The target was AF_0758, an uncharacterized protein from Archaeoglobus fulgidus; the sequence used may represent a single domain. Its binding site comprised several β-strands, adjoining loops and a helical segment.

Target sequence: NTMTEDMKRSVMSQSLEQSFKKIQYIIHSVSFGEVPSQAVEIELQGGTLTLDKSDPEFIVAFVNYTETNPSNLPCGRVPNSVPLCINLSTGRLYTACTHTGYNFSACTLNHTIGKIVYRYKDWFLTLEAGSVFSKYSNQDYSKLLYEPRILYNATLSTPGKRFLVMTIPLLDGELSIGGSGRFRFVLNEGNSNVSLISVSNLGQDFNDAYVILRGTENKDAWCRFFERSGDVFNTTLDDTKTSYRRCSNSENAMASIKLSNVHEIIVIFRQVLFST

Starting minibinder, 92 residues: SDRYEIRVRTNDPWEARYIALEIQFLAYSMGYEVTIVIEGDEVRIRFRGDPDELEEFLDSIRYIAQRFAERLARELGKPVPEITVTVHTEDS

Modelled complex:
């Protein structure tokens, strides 16, 4: 009674998906100080697991639509930010703004956050920005399997005020393993410096804030997640000033969210190091 | 099942915001549906379950809150905050 190839792939995918759920949890435990280090054992079942440190890029931009010179912005209110021009259609950053459509002055913070990718034939599992995605190479869409750490159901006790808190693991180190059998790697806490952004009362100096994930193969799944998250994430783009296309059919490999009704934004970046 | 309100008192409003995020993720991972409200330095979590589920959830909340406080105090050079976790039964 030999399993069919379809049944074997289903068992393999379920096993690897559960392994990625465990990896997601361990990344959180290590990055936020529950443990300094934890080993992971995984059966790769003929696939490869690699750390890609070149993509994606995570950007937080506090935008002023009328200021033409980014240097005039009070970026001291946004710790560790840099006054730059951002193209809201592409997420690209420039030192000077033009007067064309989507280019605006902003106080920006960006990090290349990395991803781990499992590949077996035409199937990919990706962990990026604390989330896990499944995608087949011959399809234009991906599936969000395990959600990111974003606080989206809380309210302040003061009516009409909302806030956003998210944690983004920065994946660094080395991981390149593959083949059949059981493999082991270690996740270690990174350096002790924490990039913490806390900005309140946006409307006095900034019109909107944007959170952008640029260079993702999973833009459609990110966009569906943002759409499901309700009032905290304004996924409807303002098409009069700052509109850019929602994620469907985007050529820019980018997912973004405009934060117009959020009083306070806290983004926490914590490094996690892979080793074998 | 009973309705509970778990209250987590911190020493700083942003500590409350960060701990609320950790608690929401914990609830998600345990399969619990919760409503979280933050009032200043206090997080209030509305939870429905039986007493065994409540005890498991409380133990996990206390552990996570304490470990977070210790790490943050170490990294920021501040004293480790005392985080108080209490539970109240909601009246219907």
């Amino acid at each position: 009674n030999t399993m069919t190839e379809d049944m074997k792939r289903s068992v393999m995918s379920q096993s690897l998906e559960q392994s990625f759920k465990k990896i997601q949890y361990i990344i959180h435990s290590v990055s936020f100080g529950e443990v300094p280090s934890q080993a992971v054992e995984i059966e790769l079942q003929g696939g490869t697991l690699t750390l890609d440190k070149s993509d994606p890029e995570f950007i937080v931009a506090f935008v002023n639509y009328t200021e033409t010179n980014p240097s005039n912005l009070p970026c001291g209110r946004v710790p560790n930010s840099v006054p730059l021009c951002i193209n809201l259609s592409t997420g690209r950053l420039y030192t000077a703004c033009t007067h064309t459509g989507y280019n605006f002055s902003a106080c920006t913070l960006n990090h290349t956050i990395g991803k781990i990718v499992y590949r077996y034939k035409d199937w990919f599992l990706t962990l990026e920005a604390g989330s896990v995605f499944s995608k087949y190479s011959n399809q234009d869409y991906s599936k969000l399997l395990y959600e990111p750490r974003i606080l989206y159901n809380a309210t302040l006790s003061t009516p009409g005020k909302r806030f956003l808190v998210m944690t983004i693991p920065l994946l660094d180190g080395e991981l390149s393993i593959g083949g059949s059998g059981r493999f082991r790697f270690v996740l270690n806490e990174g350096n002790s410096n924490v990039s913490l952004i806390s900005v309140s009362n946006l409307g006095q100096d900034f019109n909107d804030a944007y959170v952008i994930l640029r260079g993702t193969e999973n833009k459609d799944a990110w966009c569906r997640f943002f759409e499901r998250s309700g009032d905290v994430f304004n996924t409807t783009l303002d098409d009069t000033k700052t509109s850019y296309r929602r994620c469907s059919n985007s050529e820019n490999a980018m997912a973004s969210i405009k934060l117009s009704n959020v009083h306070e934004i806290i983004v926490i970046f914590r490094q996690v190091l892979f080793s074998t | 099942s009973d309705r509970y309100e778990i209250r987590v008192r911190t020493n700083d409003p942003w500590e409350a915001r960060y701990i609320a995020l950790e608690i929401q993720f914990l609830a998600y991972s345990m399969g619990y549906e919760v409503t979280i409200v933050i009032e200043g330095d206090e997080v209030r979590i509305r939870f429905r379950g039986d007493p065994d589920e409540l005890e498991e959830f409380l133990d996990s909340i206390r552990y996570i809150a304490q470990r977070f406080a210790e790490r943050l105090a170490r990294e920021l050079g501040k004293p480790v905050p005392e985080i108080t976790v209490t539970v109240h039964t909601e009246d219907s």

The starting binder met this site with helix 1, strand 2 and part of helix 2. All structures and effects on binding were computed rather than measured. Each candidate was made from, and compared with, the best design up to that point, termed the working design.

## Candidate 1: Position 75

On a first assessment, p.Glu75Arg appeared neutral for predicted binding. In binder helix 2, Glu75 had formed a salt bridge with target Arg270. Arginine paired with target Glu189 instead but lay near the like charge of Arg270, so the exchange probably offered no net advantage. The starting design was kept.

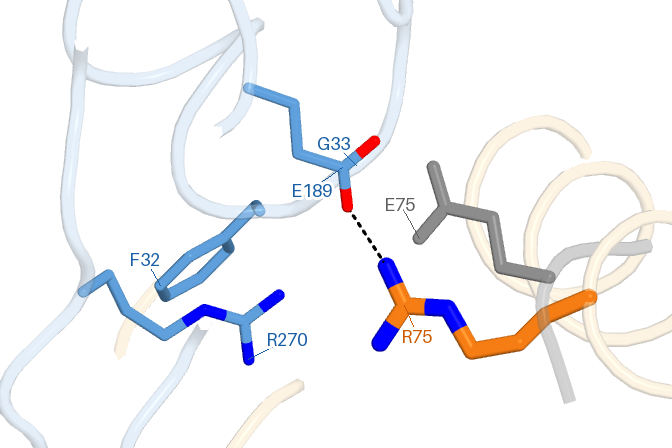
The p.Glu75Arg site, with the old binder overlaid on the new pose, the old side chain gray, the new one orange, and target Phe32, Gly33, Glu189 and Arg270 blue. In every panel, a dashed line is a polar contact in that particular model; the text goes by what most predictions agree on, which may be fewer bonds.

## Candidate 2: Positions 29 and 70

The finding for p.Ser29Glu/p.Glu70Lys was that predicted binding held about steady. Neither original residue, in binder helices 1 and 2 respectively, had a stable target contact. The candidate could not be placed reliably on the target, which left the result uncertain and structurally unexplained. It was not adopted.

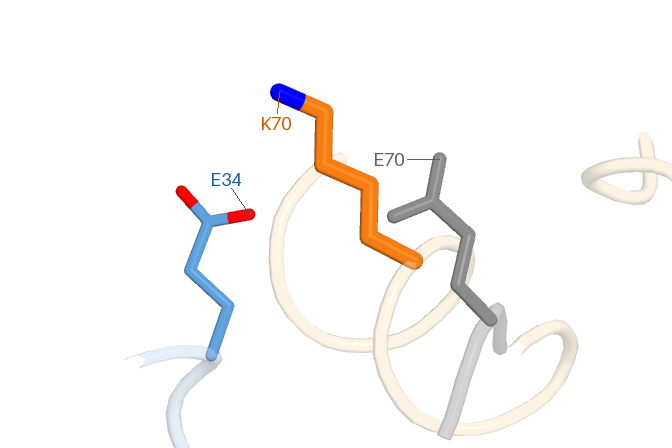
The p.Glu70Lys mutation with target Glu34.

## Candidate 3: Positions 25 and 70

With p.Phe25Tyr/p.Glu70Arg in place, the target was predicted to be engaged far better than by the working design. In binder helix 1, Phe25 had rested against target Arg149. Tyrosine preserved that contact, reached target Pro148 and hydrogen-bonded to target Gln24. Binder position 70 made no persistent contact before or after.

Adding a hydroxyl while retaining the aromatic ring plausibly suited this partly polar surface, although the two mutations were not tested separately. Both were carried forward.

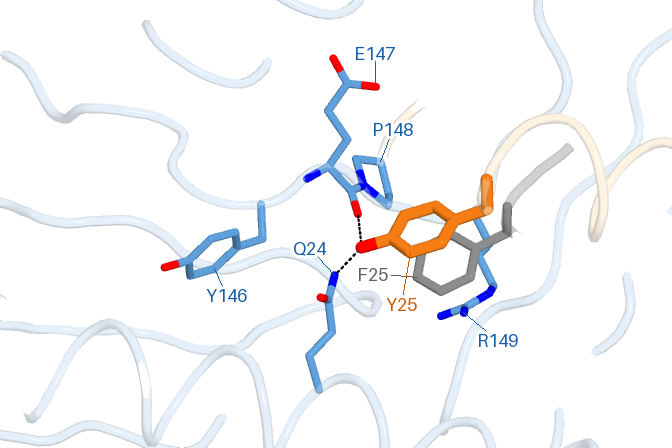
The p.Phe25Tyr mutation with target Gln24, Tyr146, Glu147, Pro148 and Arg149.

## Candidate 4: Position 15

On assessment, p.Glu15Leu appeared to weaken predicted binding. Neither side chain at this helix 1 position touched the target consistently. Elsewhere, binder Trp14 gained packing with target Leu196, while binder Arg17 lost packing with target Glu264. Such scattered changes did not clearly explain the decline, and the candidate was set aside.

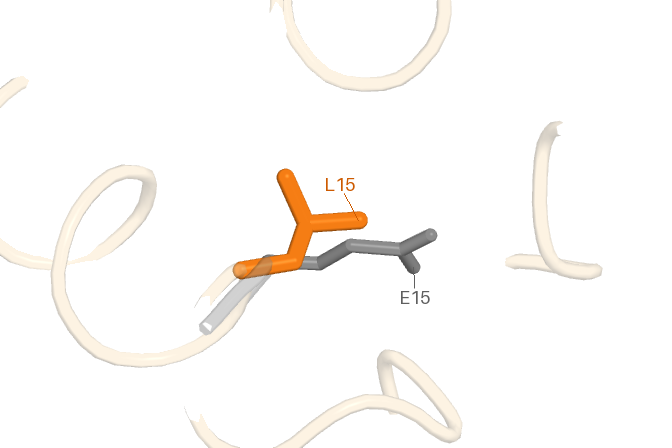
The p.Glu15Leu mutation, with no target residue near enough to be drawn.

## Candidate 5: Positions 70 and 75

For p.Arg70Tyr/p.Glu75Arg, the conclusion was that modelled binding changed little. Binder position 70 still lacked a stable partner, and position 75 gave up its salt bridge to target Arg270 without forming another. That bridge may have been dispensable, or offset by new packing of binder Trp14 against target Leu196 and Ile268. The working design was retained.

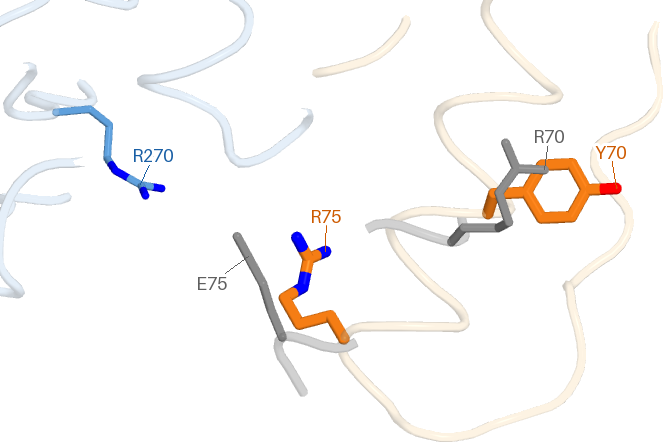
The p.Arg70Tyr/p.Glu75Arg mutations with target Arg270.

## Candidate 6: Positions 70 and 74

Carrying p.Arg70Gln/p.Arg74Tyr, the binder was expected to engage the target about as well as the working design did. Neither helix 2 position held a lasting contact before or after, which may explain why removing two positive charges mattered little. Neither mutation was kept.

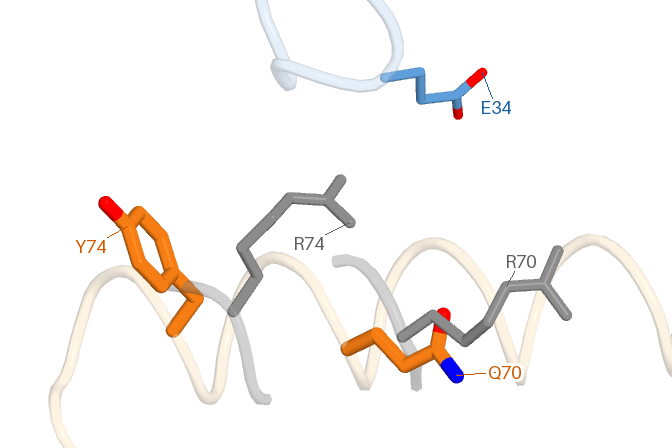
The p.Arg70Gln/p.Arg74Tyr mutations with target Glu34.

## Candidate 7: Positions 15, 29 and 75

Evaluation of p.Glu15Leu/p.Ser29Glu/p.Glu75Arg suggested a neutral effect on predicted binding. Binder Glu29 formed a salt bridge with target Lys21, where serine had lacked a partner. Binder position 75 switched its salt bridge from target Arg270 to Glu189, and Leu15 stayed out of regular contact. The other mutations may have compensated for Leu15, which had been unfavorable alone. The working design was unchanged.

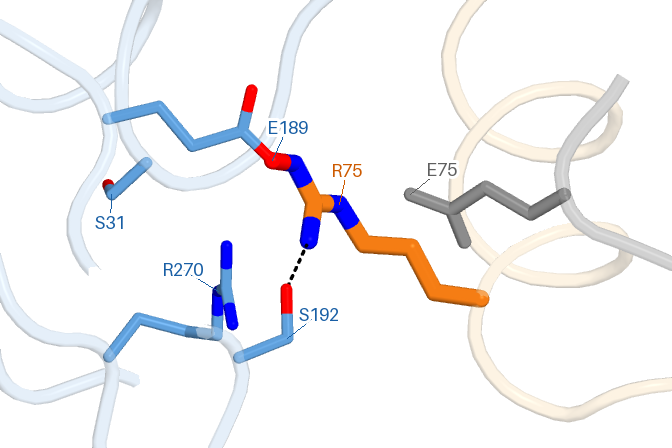
The p.Glu75Arg mutation with target Ser31, Glu189, Ser192 and Arg270.

## Candidate 8: Positions 60, 74 and 75

The result for p.Ser60Met/p.Arg74Tyr/p.Glu75Arg was that computed binding stayed about level. Binder positions 60 and 74 remained without stable contacts. Binder Arg75 paired with target Glu189 and hydrogen-bonded to the backbone of target Val30 and Ser31. Replacing attraction to target Arg270 with repulsion may have cancelled these gains. The candidate was not taken further.

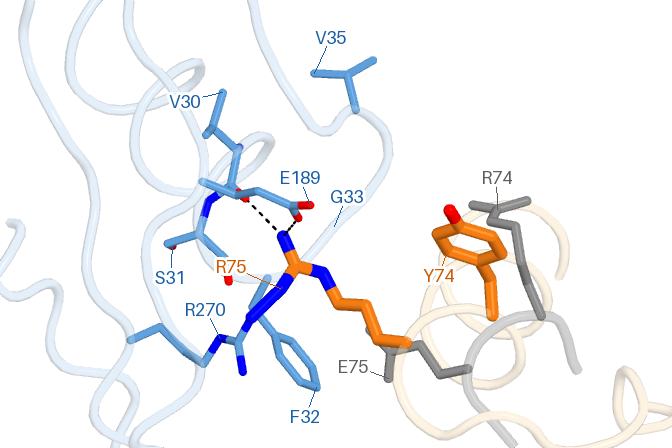
The p.Arg74Tyr/p.Glu75Arg mutations with target residues including Val30, Ser31, Glu189 and Arg270.

## Candidate 9: Positions 18, 60 and 70

With p.Tyr18Leu/p.Ser60Ala/p.Arg70Lys introduced, predicted engagement was better than that of the working design. Binder Leu18 lay against target Ile268, as tyrosine had, and the two helix 2 positions still had no consistent partners. The contacts therefore did not explain the gain. Leucine may have fitted the hydrophobic strand surface better, and alanine generally stabilizes helices relative to serine, but neither effect was isolated. All three mutations entered the working design.

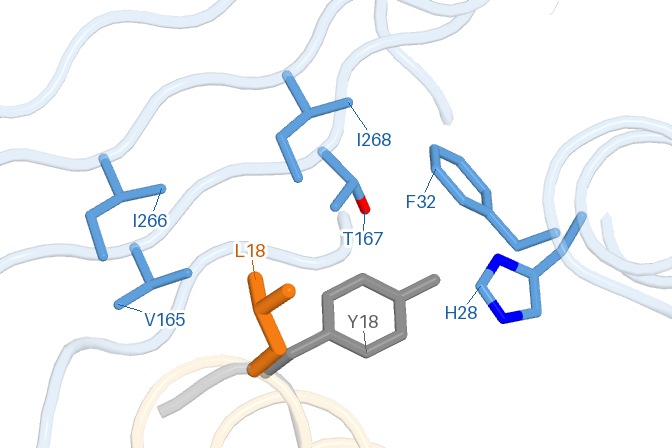
The p.Tyr18Leu mutation with target His28, Phe32, Val165, Thr167, Ile266 and Ile268.

## Candidate 10: Positions 24, 37, 38 and 71

On evaluation, p.Gln24Trp/p.Val37Thr/p.Ile38Thr/p.Arg71Met appeared to impair predicted binding severely. Binder Gln24 had packed against target Leu151 and Tyr152, and binder Val37 against target Ser157; their replacements only grazed the target. Binder Ile38 had formed backbone hydrogen bonds with target Thr155 and Ser157 and contacted Leu156 and Phe163, whereas threonine hydrogen-bonded to Leu156 instead. Binder Met71 lacked arginine's hydrogen bonds to the backbone of target Ser31 and Phe32.

The binder also shifted on the target. Altered strand pairing was a plausible cause of the decline, but no single mutation could be held responsible. All were discarded.

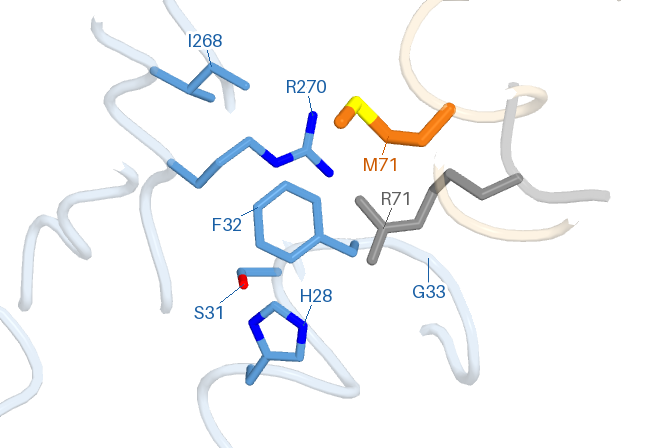
The p.Arg71Met mutation with target His28, Ser31, Phe32, Gly33, Ile268 and Arg270.

## Candidate 11: Positions 14, 24, 36 and 39

The finding for p.Trp14Val/p.Gln24Met/p.Ile36Tyr/p.Glu39Thr was that predicted binding remained about the same. Binder position 14 moved its contact from target Leu196 to Ile266, and position 24 kept target Leu151 but lost Tyr152. Binder Ile36 had contacted target Ala154 and paired with the Thr155 backbone; tyrosine instead met target Leu151 and Phe163 and hydrogen-bonded to Asn153. Binder Thr39 added a hydrogen bond to target Ser157. These new interactions may have balanced the reduced backbone pairing. The working design was kept.

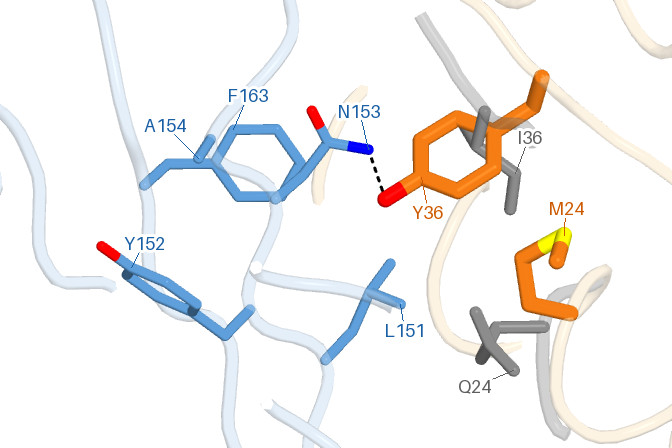
The p.Gln24Met/p.Ile36Tyr mutations with target Leu151, Tyr152, Asn153, Ala154 and Phe163.

## Candidate 12: Positions 15, 29, 70, 75 and 80

With p.Glu15Leu/p.Ser29Glu/p.Lys70Arg/p.Glu75Tyr/p.Val80Thr in place, modelled engagement was slightly better than that of the working design. Binder Glu29 again gained a salt bridge to target Lys21, while Tyr75 gave up the bridge to target Arg270 and only brushed Val194. Binder positions 15, 70 and 80, the last in a loop, had no stable contacts in either design.

Elsewhere, binder Trp14 gained packing with target Ser198 and Ile266. This and the new charge pair may have contributed, though their effects could not be separated. All five mutations were carried forward.

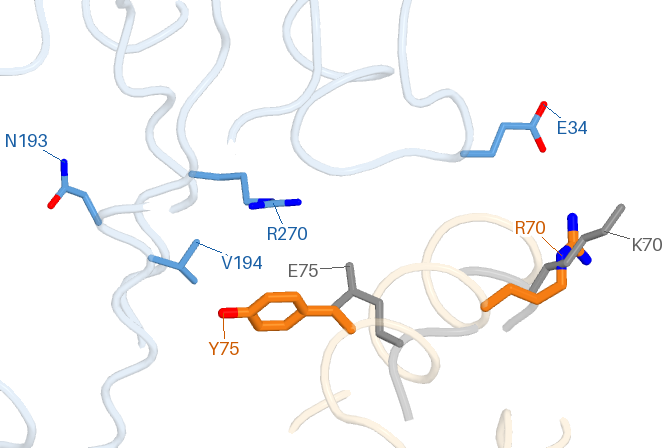
The p.Lys70Arg/p.Glu75Tyr mutations with target Glu34, Asn193, Val194 and Arg270.

## Candidate 13: Position 36

Assessment of p.Ile36Trp indicated a large loss of predicted binding. In binder strand 2, Ile36 had packed against target Ala154 and shared a backbone hydrogen bond with Thr155. Tryptophan lay against target Asn153, Thr155 and Leu156 without that bond, and the binder shifted, with its Leu18 losing target Ile268. Because tyrosine had been tolerated alongside other mutations despite also losing the bond, the larger indole ring was probably difficult to accommodate in the original pose. The mutation was rejected.

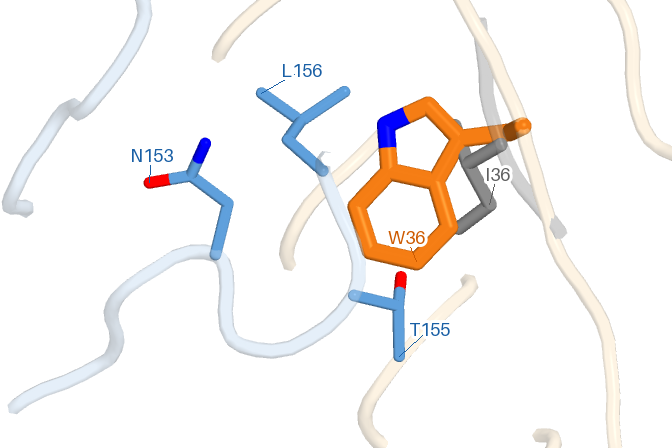
The p.Ile36Trp mutation with target Asn153, Thr155 and Leu156, the old binder overlaid on the new pose.

## Candidate 14: Positions 15, 70 and 75

For p.Leu15Ala/p.Arg70Lys/p.Tyr75Trp, the conclusion was that computed binding held roughly steady. Binder positions 15 and 70 still lacked persistent contacts. Where tyrosine had only skimmed the surface, binder Trp75 packed against target Phe32, Leu196 and Ile268. The contacts did not explain why this added hydrophobic packing brought no net benefit. The working design was retained.

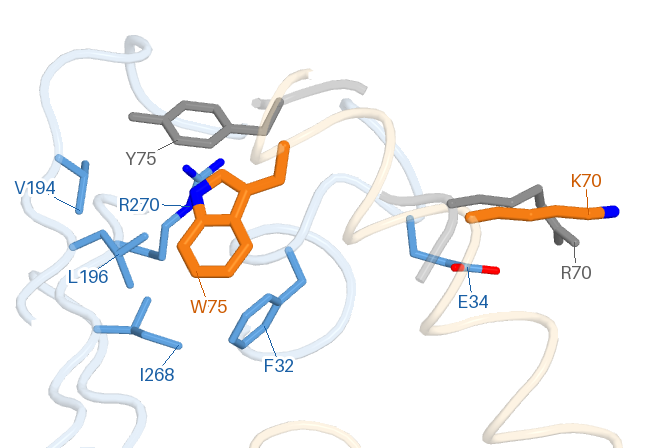
The p.Arg70Lys/p.Tyr75Trp mutations with target Phe32, Glu34, Val194, Leu196, Ile268 and Arg270.

## Final design and target preferences

Candidate 12 was the best design overall, combining its own mutations with those retained from candidates 3 and 9. Its predicted binding was far better than that of the starting design, and its interface was modelled with moderate confidence.

Final sequence: SDRYEIRVRTNDPWLARLIALEIQYLAYEMGYEVTIVIEGDEVRIRFRGDPDELEEFLDAIRYIAQRFARRLARYLGKPTPEITVTVHTEDS

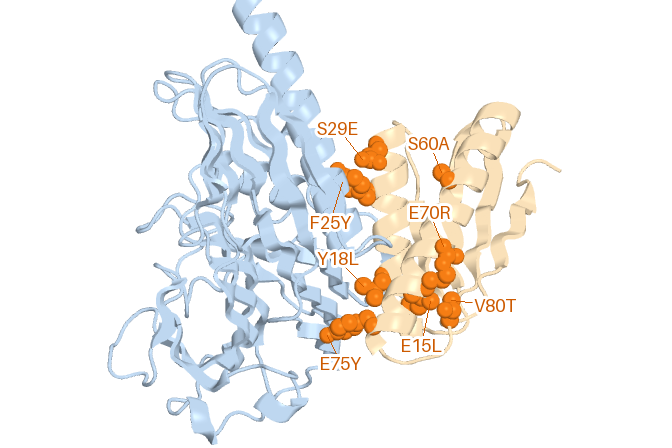
The final complex, with the target pale blue, the binder pale orange and side chains differing from the start shown as orange spheres.

The predictions favored a binder whose helix 1 combined hydrophobic packing with complementary polar groups. Binder Trp14, Leu18 and Leu21 covered target Leu196, Ile266, Ile268, Leu151 and Val165, while binder Arg17, Glu22 and Glu29 paired with target Glu264, Arg149 and Lys21, respectively. The largest predicted gain accompanied tyrosine at binder position 25, which offered both a ring and a hydroxyl. Like Leu18 and Glu29, however, it was introduced only in combination.

In strand 2, the favored designs kept binder Ile36 and Ile38, with backbone pairing to target Thr155 and Ser157. Binder Gln24 hydrogen-bonded to the neighboring target loop, and in helix 2, binder Arg67 and Arg71 paired with target Glu34 and Glu189. Binder positions 70, 74 and 75 showed no clear side-chain preference. The predictions disfavored tryptophan at binder position 36, leucine introduced alone at position 15, and the combination p.Gln24Trp/p.Val37Thr/p.Ile38Thr/p.Arg71Met. Both large predicted losses coincided with disturbed strand pairing and a displaced binder.